Substitutions in a minibinder against peptide deformylase

Target, peptide deformylase from Lactobacillaceae: MEDITRDGNPVLRAKAKPVTFPLDLEIKKLGHRMLEFLEVSQDKEKNETYHLRPGVGLAGPQVNKSLQMTALLIPSLNPEEDSKPYFRGIVYNPKITRESMKRAALETGEGCLSKDEDTPGIVLRADKITVDYDDENGEHHSIRLKDYPAIVFQHEIDHLKGIMYYDHINELDPWAVSEDVVLIK

Starting binder: QDAFLRFMQLHHKLMQAPKFDEKEFEELKRLQKEAMDELDKGFVRVLGGFPKLFARRALKEVEEKRAAQ

In silico complex, binder last:
């Protein structure tokens, strides 16, 4: 089980290095352990057994590895109709190639596995993005995302740039939000 | 309709105000009850922090400010 890097550790503020292909075996294994961590964290029985906070993303810096890699496990957007995750995988060298002018935010703010106590406040993000990334075989992908999945990807890609979610919070009025922002429950 | 967000916004206002407003405190308590009821329906996103903890701490802070005045 990987130790989660805690806020204050300089690795969380560094700009992560791109990975090269073919992946070293240890990097490939690390990616799979990161994804397994998320799977265990979201399993109600297992997360209670191991005292884990549920997570949807885990970036390389959060496991003390300054590499451009992140695991993502985004649950189904329609769980009553489809229990299959919206996105499950390990993403390498991600790049946001397009951002909407329209902004969005989670109504309840954001949290991070690297924070013992989350900072309250609205985190404004692009409502829609396009992300280019490599999979573990070095194959290129381009994916369009909106709303919740777009917020999750932006959160994780920020980690690869040394940016924490609370960097985006208005310290003077943390819950202020304009009416044109898409609020996600 | 967005009870949690309205609650947190009113909490911020009350904590910034130089004088305590009893009418706004009663509204804050009403909004907190609404927010907790909505959060109990289980639609909090995994990434979305700990809104129940935020709301509990926020009400306690206002109660402490009220008691000090």
């Amino acid at each position: 089980m990987e130790d989660i890097t805690r806020d204050g550790n300089p690795v969380l503020r560094a700009k992560a290095k791109p990975v090269t292909f073919p992946l070293d075996l240890e990097i490939k294994k690390l990616g799979h352990r990161m994804l397994e961590f998320l799977e265990v964290s979201q399993d109600k029985e297992k997360n209670e057994t191991y005292h884990l906070r549920p997570g949807v993303g885990l970036a390389g810096p959060q496991v003390n590895k300054s590499l451009q890699m992140t695991a993502l496990l985004i649950p189904s957007l329609n769980p009553e109709e489809d229990s299959k995750p919206y996105f499950r995988g390990i993403v390498y060298n991600p790049k946001i190639t397009r951002e909407s002018m329209k902004r969005a935010a989670l109504e309840t703010g954001e949290g991070c596995l690297s924070k013992d106590e989350d900072t309250p406040g609205i985190v404004l993000r692009a409502d829609k993005i396009t992300v280019d990334y490599d999979d573990e075989n070095g194959e290129h992908h381009s994916i369009r995302l909106k709303d919740y999945p777009a917020i999750v990807f932006q959160h994780e890609i920020d980690h690869l740039k040394g940016i924490m979610y609370y960097d985006h919070i208005n310290e003077l009025d943390p819950w202020a939000v304009s009416e044109d922002v898409v609020l996600i429950k | 309709q967005d009870a949690f967000l309205r609650f947190m916004q009113l909490h911020h206002k009350l904590m910034q105000a130089p004088k305590f407003d009893e009418k706004e405190f009663e509204e804050l308590k009403r909004l907190q009850k609404e927010a907790m009821d909505e959060l109990d329906k289980g639609f909090v996103r995994v990434l979305g922090g700990f809104p129940k903890l935020f709301a509990r701490r926020a009400l306690k802070e206002v109660e402490e400010k009220r008691a000090a005045q």

Every structure and binding outcome described here was predicted by computation, and none was measured.

1. The first step was F50W, in a binder loop where F50 rested against target R53. The variant's predicted interface was about as good as that of the starting design, which was retained. Tryptophan also lay against R53, suggesting that a larger ring had little to add.

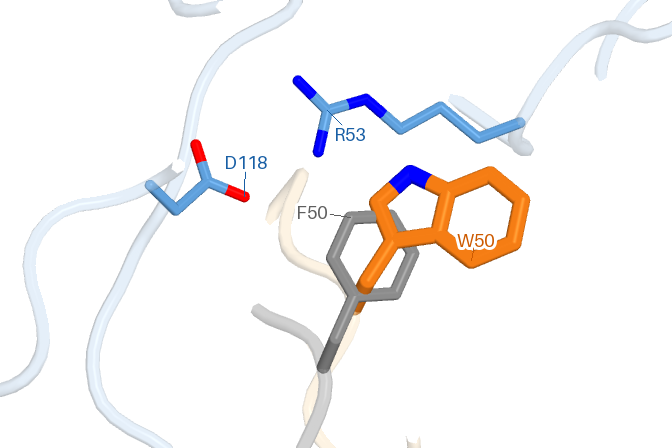
F50W near target R53 and D118, with the old side chain in gray, the new one in orange and target residues in blue. Throughout, dashed lines are the polar contacts of just the one model drawn; the discussion ignores those that don't recur across predictions.

2. F43E+R45E changed two loop residues: F43 had no steady partner, while R45 lay against target Y148 and hydrogen-bonded to the backbone of target K185. The predicted effect on binding was detrimental, and the pair was dropped. E43 found no partner either, and E45 only grazed target L106, Y148 and K185. Glutamate may sit poorly at position 45, although the substitutions were not tested separately.

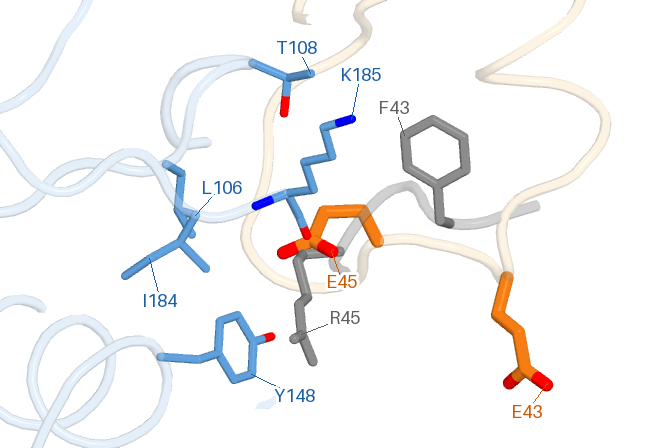
F43E+R45E near target L106, Y148 and K185.

3. F4I, in the binder's first helix, replaced a ring that touched target T108 and W175. Predicted binding seemed weaker than for the starting design, so F4 stayed. Isoleucine reached only T108, and binder F54 also lost contact with W175. The shorter, branched side chain probably could not span both target residues.

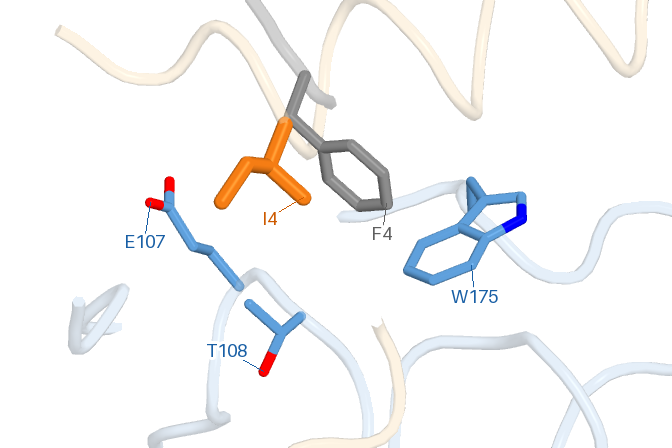
F4I near target E107, T108 and W175.

4. R57A, in the binder's third helix, removed an arginine that formed a salt bridge with target E117. The modelled interface was likely equal to that of the starting design, and R57 was kept. Alanine made no lasting contact, so the bridge apparently contributed little, as is common where water competes for charged groups.

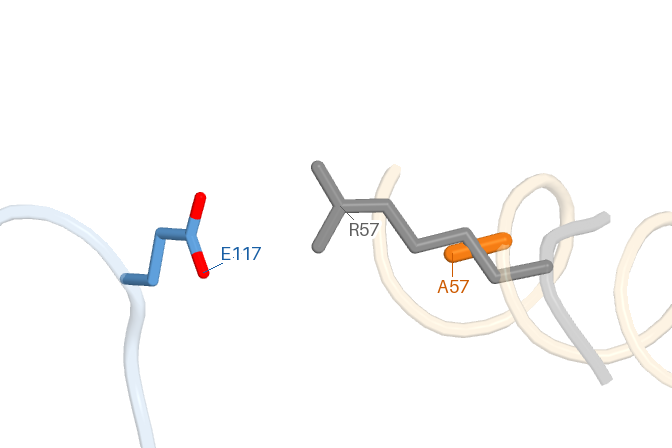
R57A near target E117.

5. L5F+G49P changed a first-helix leucine lying against target I122, W175 and L183, and a loop glycine that only brushed the target. The computed effect on binding was unfavorable, and neither was adopted. F5 added target V177 and P49 met target E110 and G111, but binder R45 lost its hydrogen bond to target K185. The bulkier ring or the rigid proline may have strained the fit despite the added contacts.

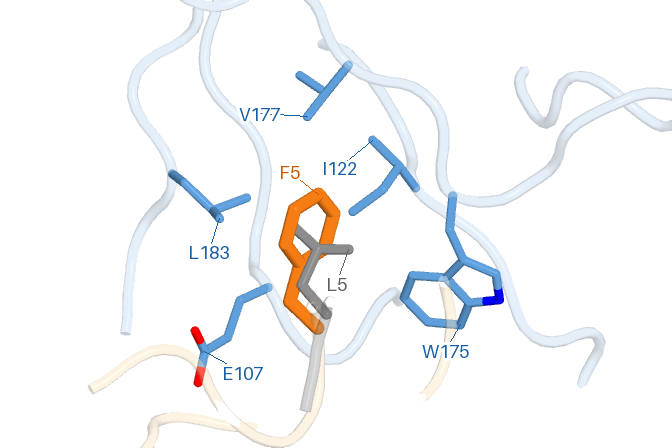
L5F near target I122, W175, V177 and L183.

6. F50Q returned to the loop phenylalanine beside target R53. Predicted binding appeared stronger than for the starting design, making this the best design so far. Glutamine hydrogen-bonded to the backbone of target D118, and the backbone of binder R45 gained a bond to target T108. An amide can pair with exposed backbone as phenylalanine cannot, which may explain the gain.

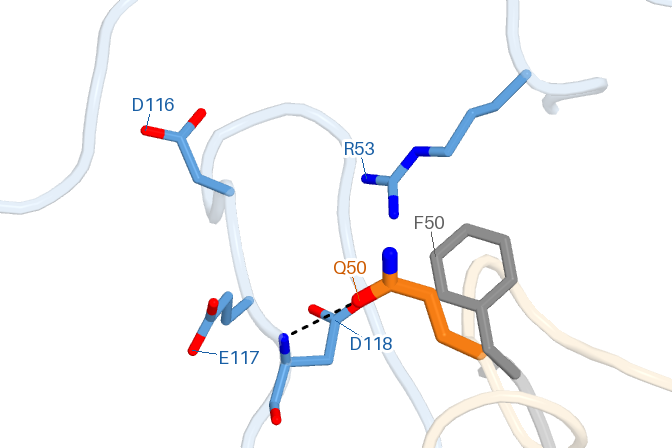
F50Q near target R53, D116, E117 and D118.

7. H12R+V46G altered a first-helix histidine that touched target D173 and bonded to the backbone of target L172, and a loop valine whose backbone bonded to target Y148. The predicted interface was on a par with that of the best design so far, and the pair was set aside. These contacts survived, and R12 added a salt bridge with D173, while binder L47 lost contact with target E110. The effects may have been small or may have cancelled.

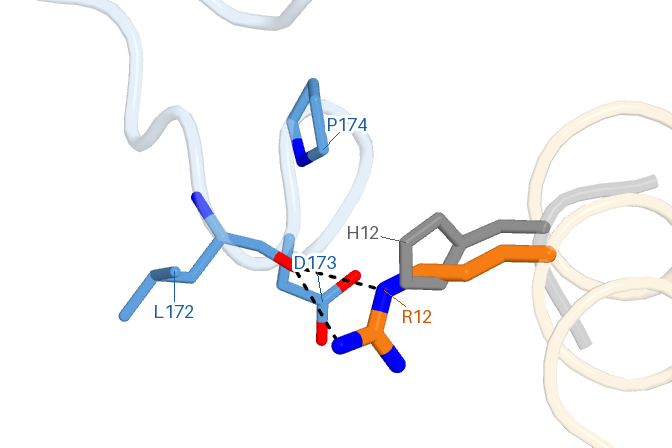
H12R near target L172, D173 and P174.

8. Q1I changed the binder's first residue, which only skimmed target K185. The modelled effect on binding was detrimental, so Q1 remained. Isoleucine made only glancing contact with target E107 and K185, and binder V44 lost its contact with E107. A nonpolar side chain may be ill suited to these charged neighbors, but the contacts offer no firm explanation.

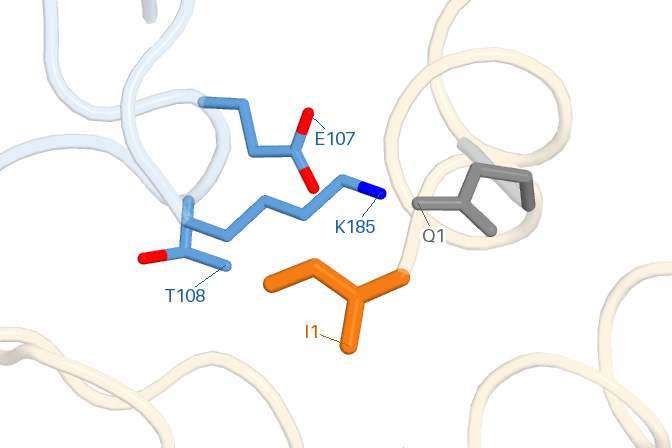
Q1I near target E107, T108 and K185, with the old binder laid onto the new pose.

9. G49N+F54L replaced the loop glycine that grazed target E110, G111 and D118, and a third-helix ring resting on target D118, P120 and W175. Binding was predicted to be stronger than for the best design so far, and both were carried forward. N49 hydrogen-bonded to target T108 and G109 and lay against E110, while L54 kept P120 and W175. Either the new bonds or a better fit of leucine could have been responsible.

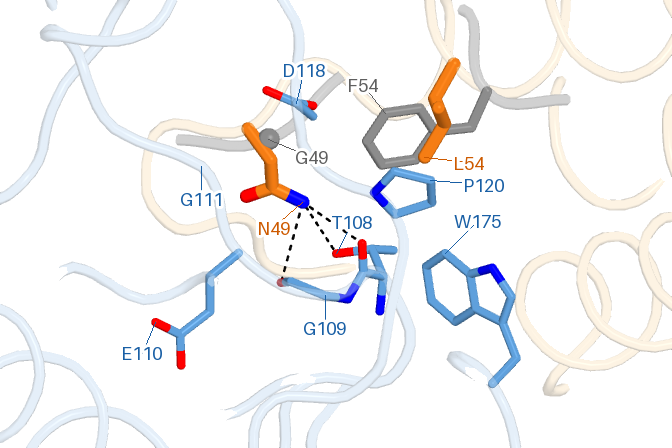
G49N+F54L near target T108, G109, E110, P120 and W175.

10. N49G took away the asparagine bonded to target T108 and G109, leaving binder L54 in place. The computed interface was likely equal to that of the best design so far, which kept N49. Glycine again made only faint contacts. Since losing the hydrogen bonds cost so little, F54L probably supplied most of the previous gain.

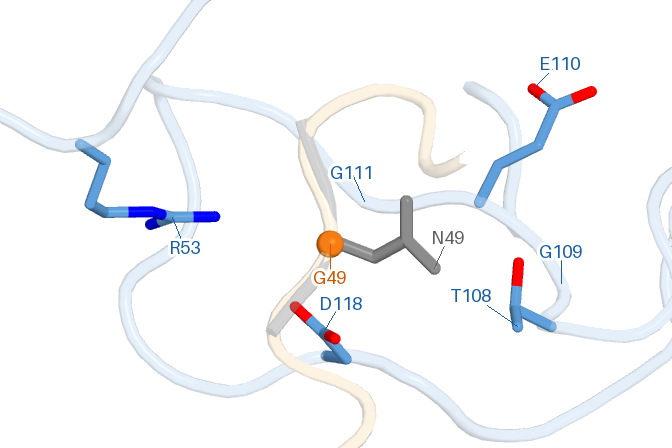
N49G near target T108, G109, E110 and G111.

11. D2S+F43E changed two loop residues at the fringe of the interface, D2 near target E107 and K185, and F43 near K185. The predicted effect on binding was favorable, and the pair joined the best design so far. S2 settled against E107 and hydrogen-bonded to it, binder Q1 reached target L183, and E43 remained barely engaged. Exchanging an acid for a hydroxyl beside a glutamate is the likelier cause, although D2S was never tested alone.

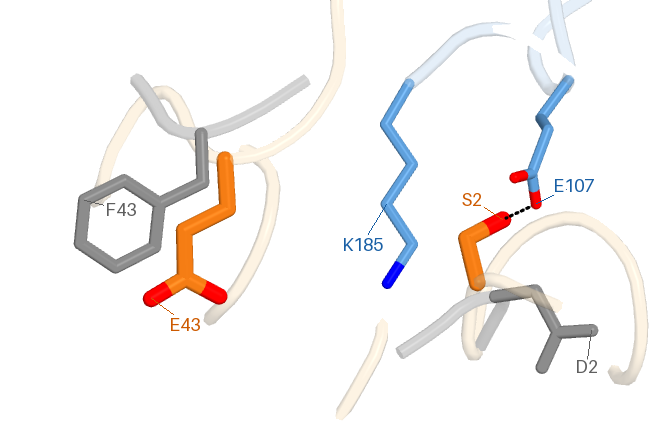
D2S+F43E near target E107 and K185.

12. H12F replaced the histidine that bonded to the backbone of target L172 and touched target D173. Expected binding strength was level with the best design so far, so H12 stayed. Phenylalanine gave up the hydrogen bond but lay across target L172, D173 and P174. Broader packing may have offset the lost bond.

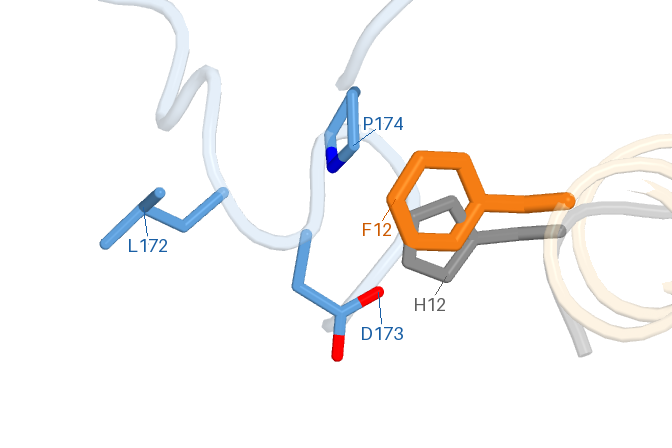
H12F near target L172, D173 and P174.

13. R45K shortened a loop residue that rested on target Y148 and K185 and hydrogen-bonded to target T108 and the K185 backbone. The modelled interface roughly matched that of the best design so far, and R45 was retained. Lysine preserved everything except the bond to K185, which suggests that this bond was dispensable.

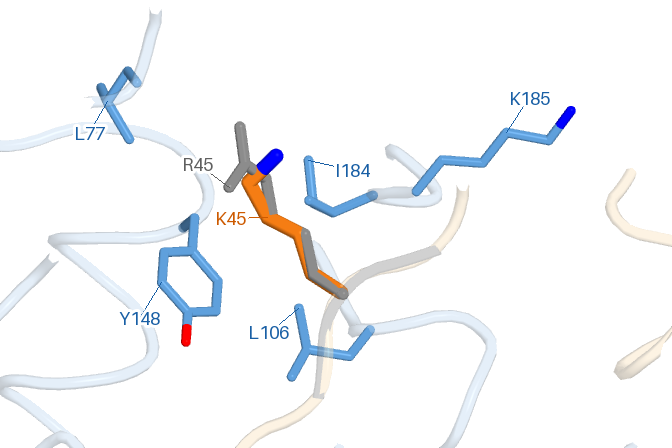
R45K near target L106, Y148 and K185.

14. N49G was tried again, now alongside binder S2 and E43, removing the side chain bonded to target T108 and G109. Its predicted effect on binding was neutral, and N49 stayed. Glycine hardly met the target, and binder P51 and L54 lost contact with target T108 and W175, respectively. Asparagine again seemed to add contacts without a clear benefit.

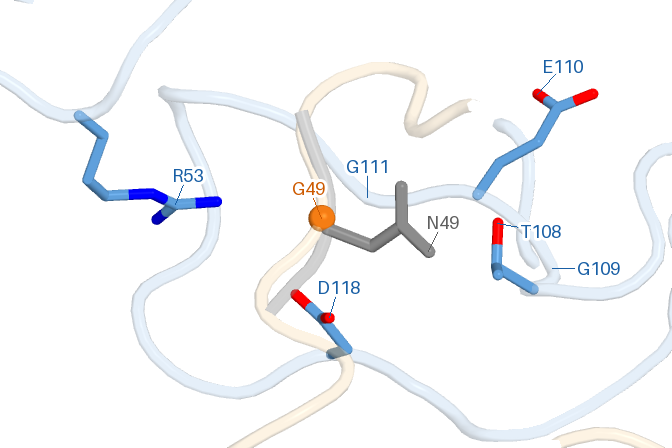
N49G near target R53, T108, G109 and D118.

15. L47T+N49R changed the same asparagine together with loop residue L47, which nestled among target V56, L106, E110, I151, V152 and H155 and shared a backbone hydrogen bond with target G111. Predicted binding was far weaker than for the best design so far, and the pair was rejected. T47 lost all those contacts and touched only target Y148, whereas R49 still bonded to target T108 and G109. Emptying a largely hydrophobic pocket was probably the main cost, though arginine's bulk may have contributed.

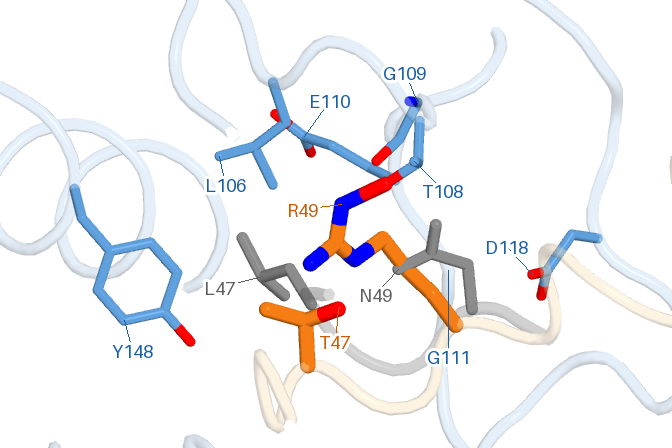
L47T+N49R near target L106, T108, G109, E110 and Y148.

16. M8Y+H12R altered the first helix, where M8 leaned on target W175 and H12 met target L172 and D173. The computed interface was far worse than that of the best design so far, and neither was kept. Y8 still touched W175 and R12 formed a salt bridge with D173, but binder Q1, L5 and Q9 lost packing against target L183, E107 and W175, respectively. Because H12R was tolerated in step 7, in a different combination, the bulky tyrosine is the likelier cause, perhaps by shifting the helix.

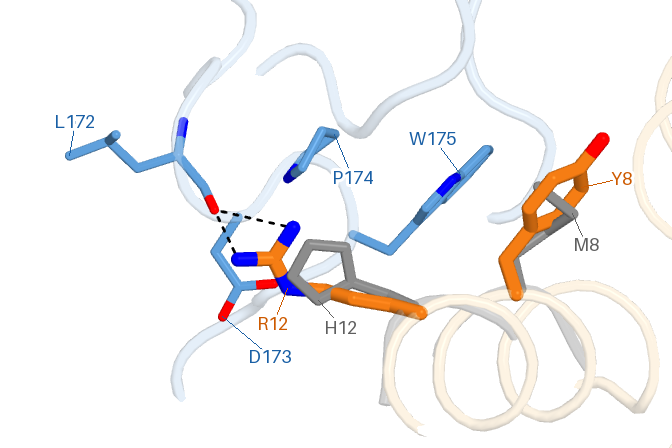
M8Y+H12R near target L172, D173, P174 and W175.

17. N49Y put an aromatic ring in place of the amide bonded to target T108 and G109. The predicted effect on binding was strongly detrimental, so N49 remained. Tyrosine lay against target T108, E110, G111 and D118 without those bonds, and binder Q50 lost its hydrogen bonds to target D116 and D118. Since glycine was tolerated here, crowding of the loop is a better explanation than the missing amide.

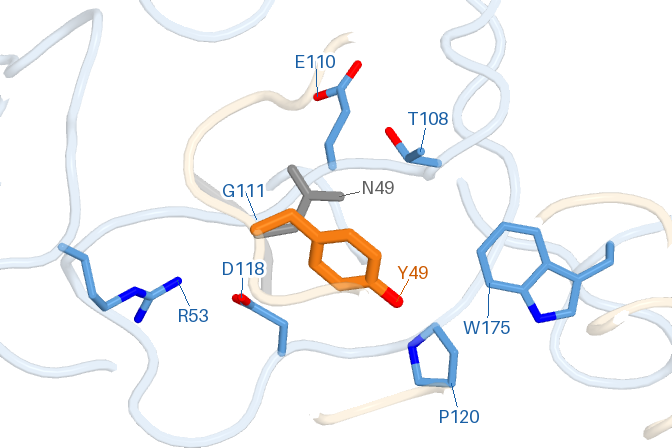
N49Y near target T108, E110, G111 and D118.

18. R45S trimmed the arginine lying against target Y148 and K185. Modelled binding seemed level with the best design so far, which was left unchanged. Serine still touched Y148 and kept the hydrogen bonds to target T108 and K185. Neither length nor positive charge appeared necessary, which fits the idea that the negative charge at position 45 was the trouble in step 2.

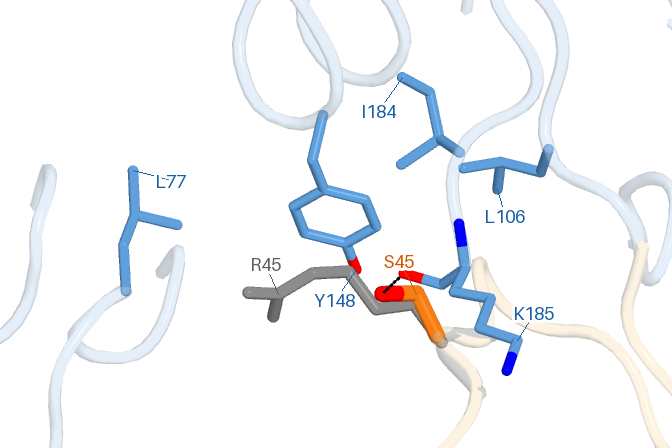
R45S near target L106, Y148 and K185.

The best design overall carried D2S+F43E+G49N+F50Q+F54L. It was predicted to bind far better than the starting design, and its interface was modelled with confidence.

Final binder: QSAFLRFMQLHHKLMQAPKFDEKEFEELKRLQKEAMDELDKGEVRVLGNQPKLLARRALKEVEEKRAAQ

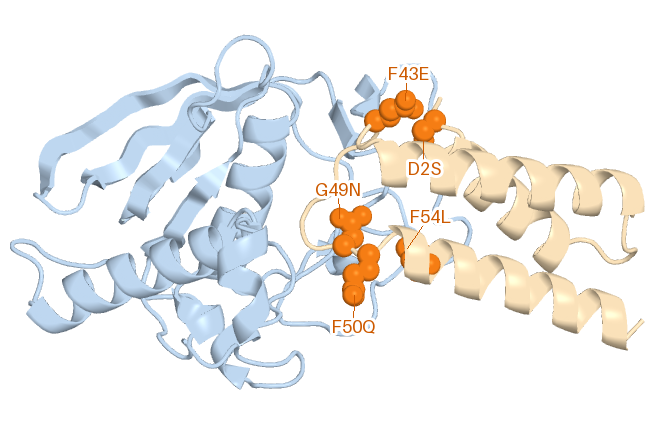
The whole final complex, with the target in pale blue, the binder in pale orange and the side chains that differ from the start as orange spheres.

Against this target, the predictions favor a binder with two largely hydrophobic anchors. One is binder L47, seated in the pocket lined by target V56, L106, I151, V152 and H155. The other is the group of binder F4, L5, M8, Q9 and L54 around target W175. Within it, phenylalanine is preferred to isoleucine at position 4, and leucine appears preferable to phenylalanine at 54.

Around these anchors, the predictions favor neutral polar side chains near the target's acidic loops: glutamine at binder position 50, beside target D116 and D118, and probably serine at 2, beside target E107. Binder position 49 accepts glycine or asparagine. Positions 12, 45 and 57 are more permissive, and salt bridges from 12 and 57 brought no clear predicted gain.

The predictions disfavor tyrosine at binder position 49 and isoleucine at 1 or 4. With less certainty, because these substitutions came in pairs, they also argue against a small polar residue at 47, aromatic rings at 5 or 8, glutamate at 45, and proline or arginine at 49.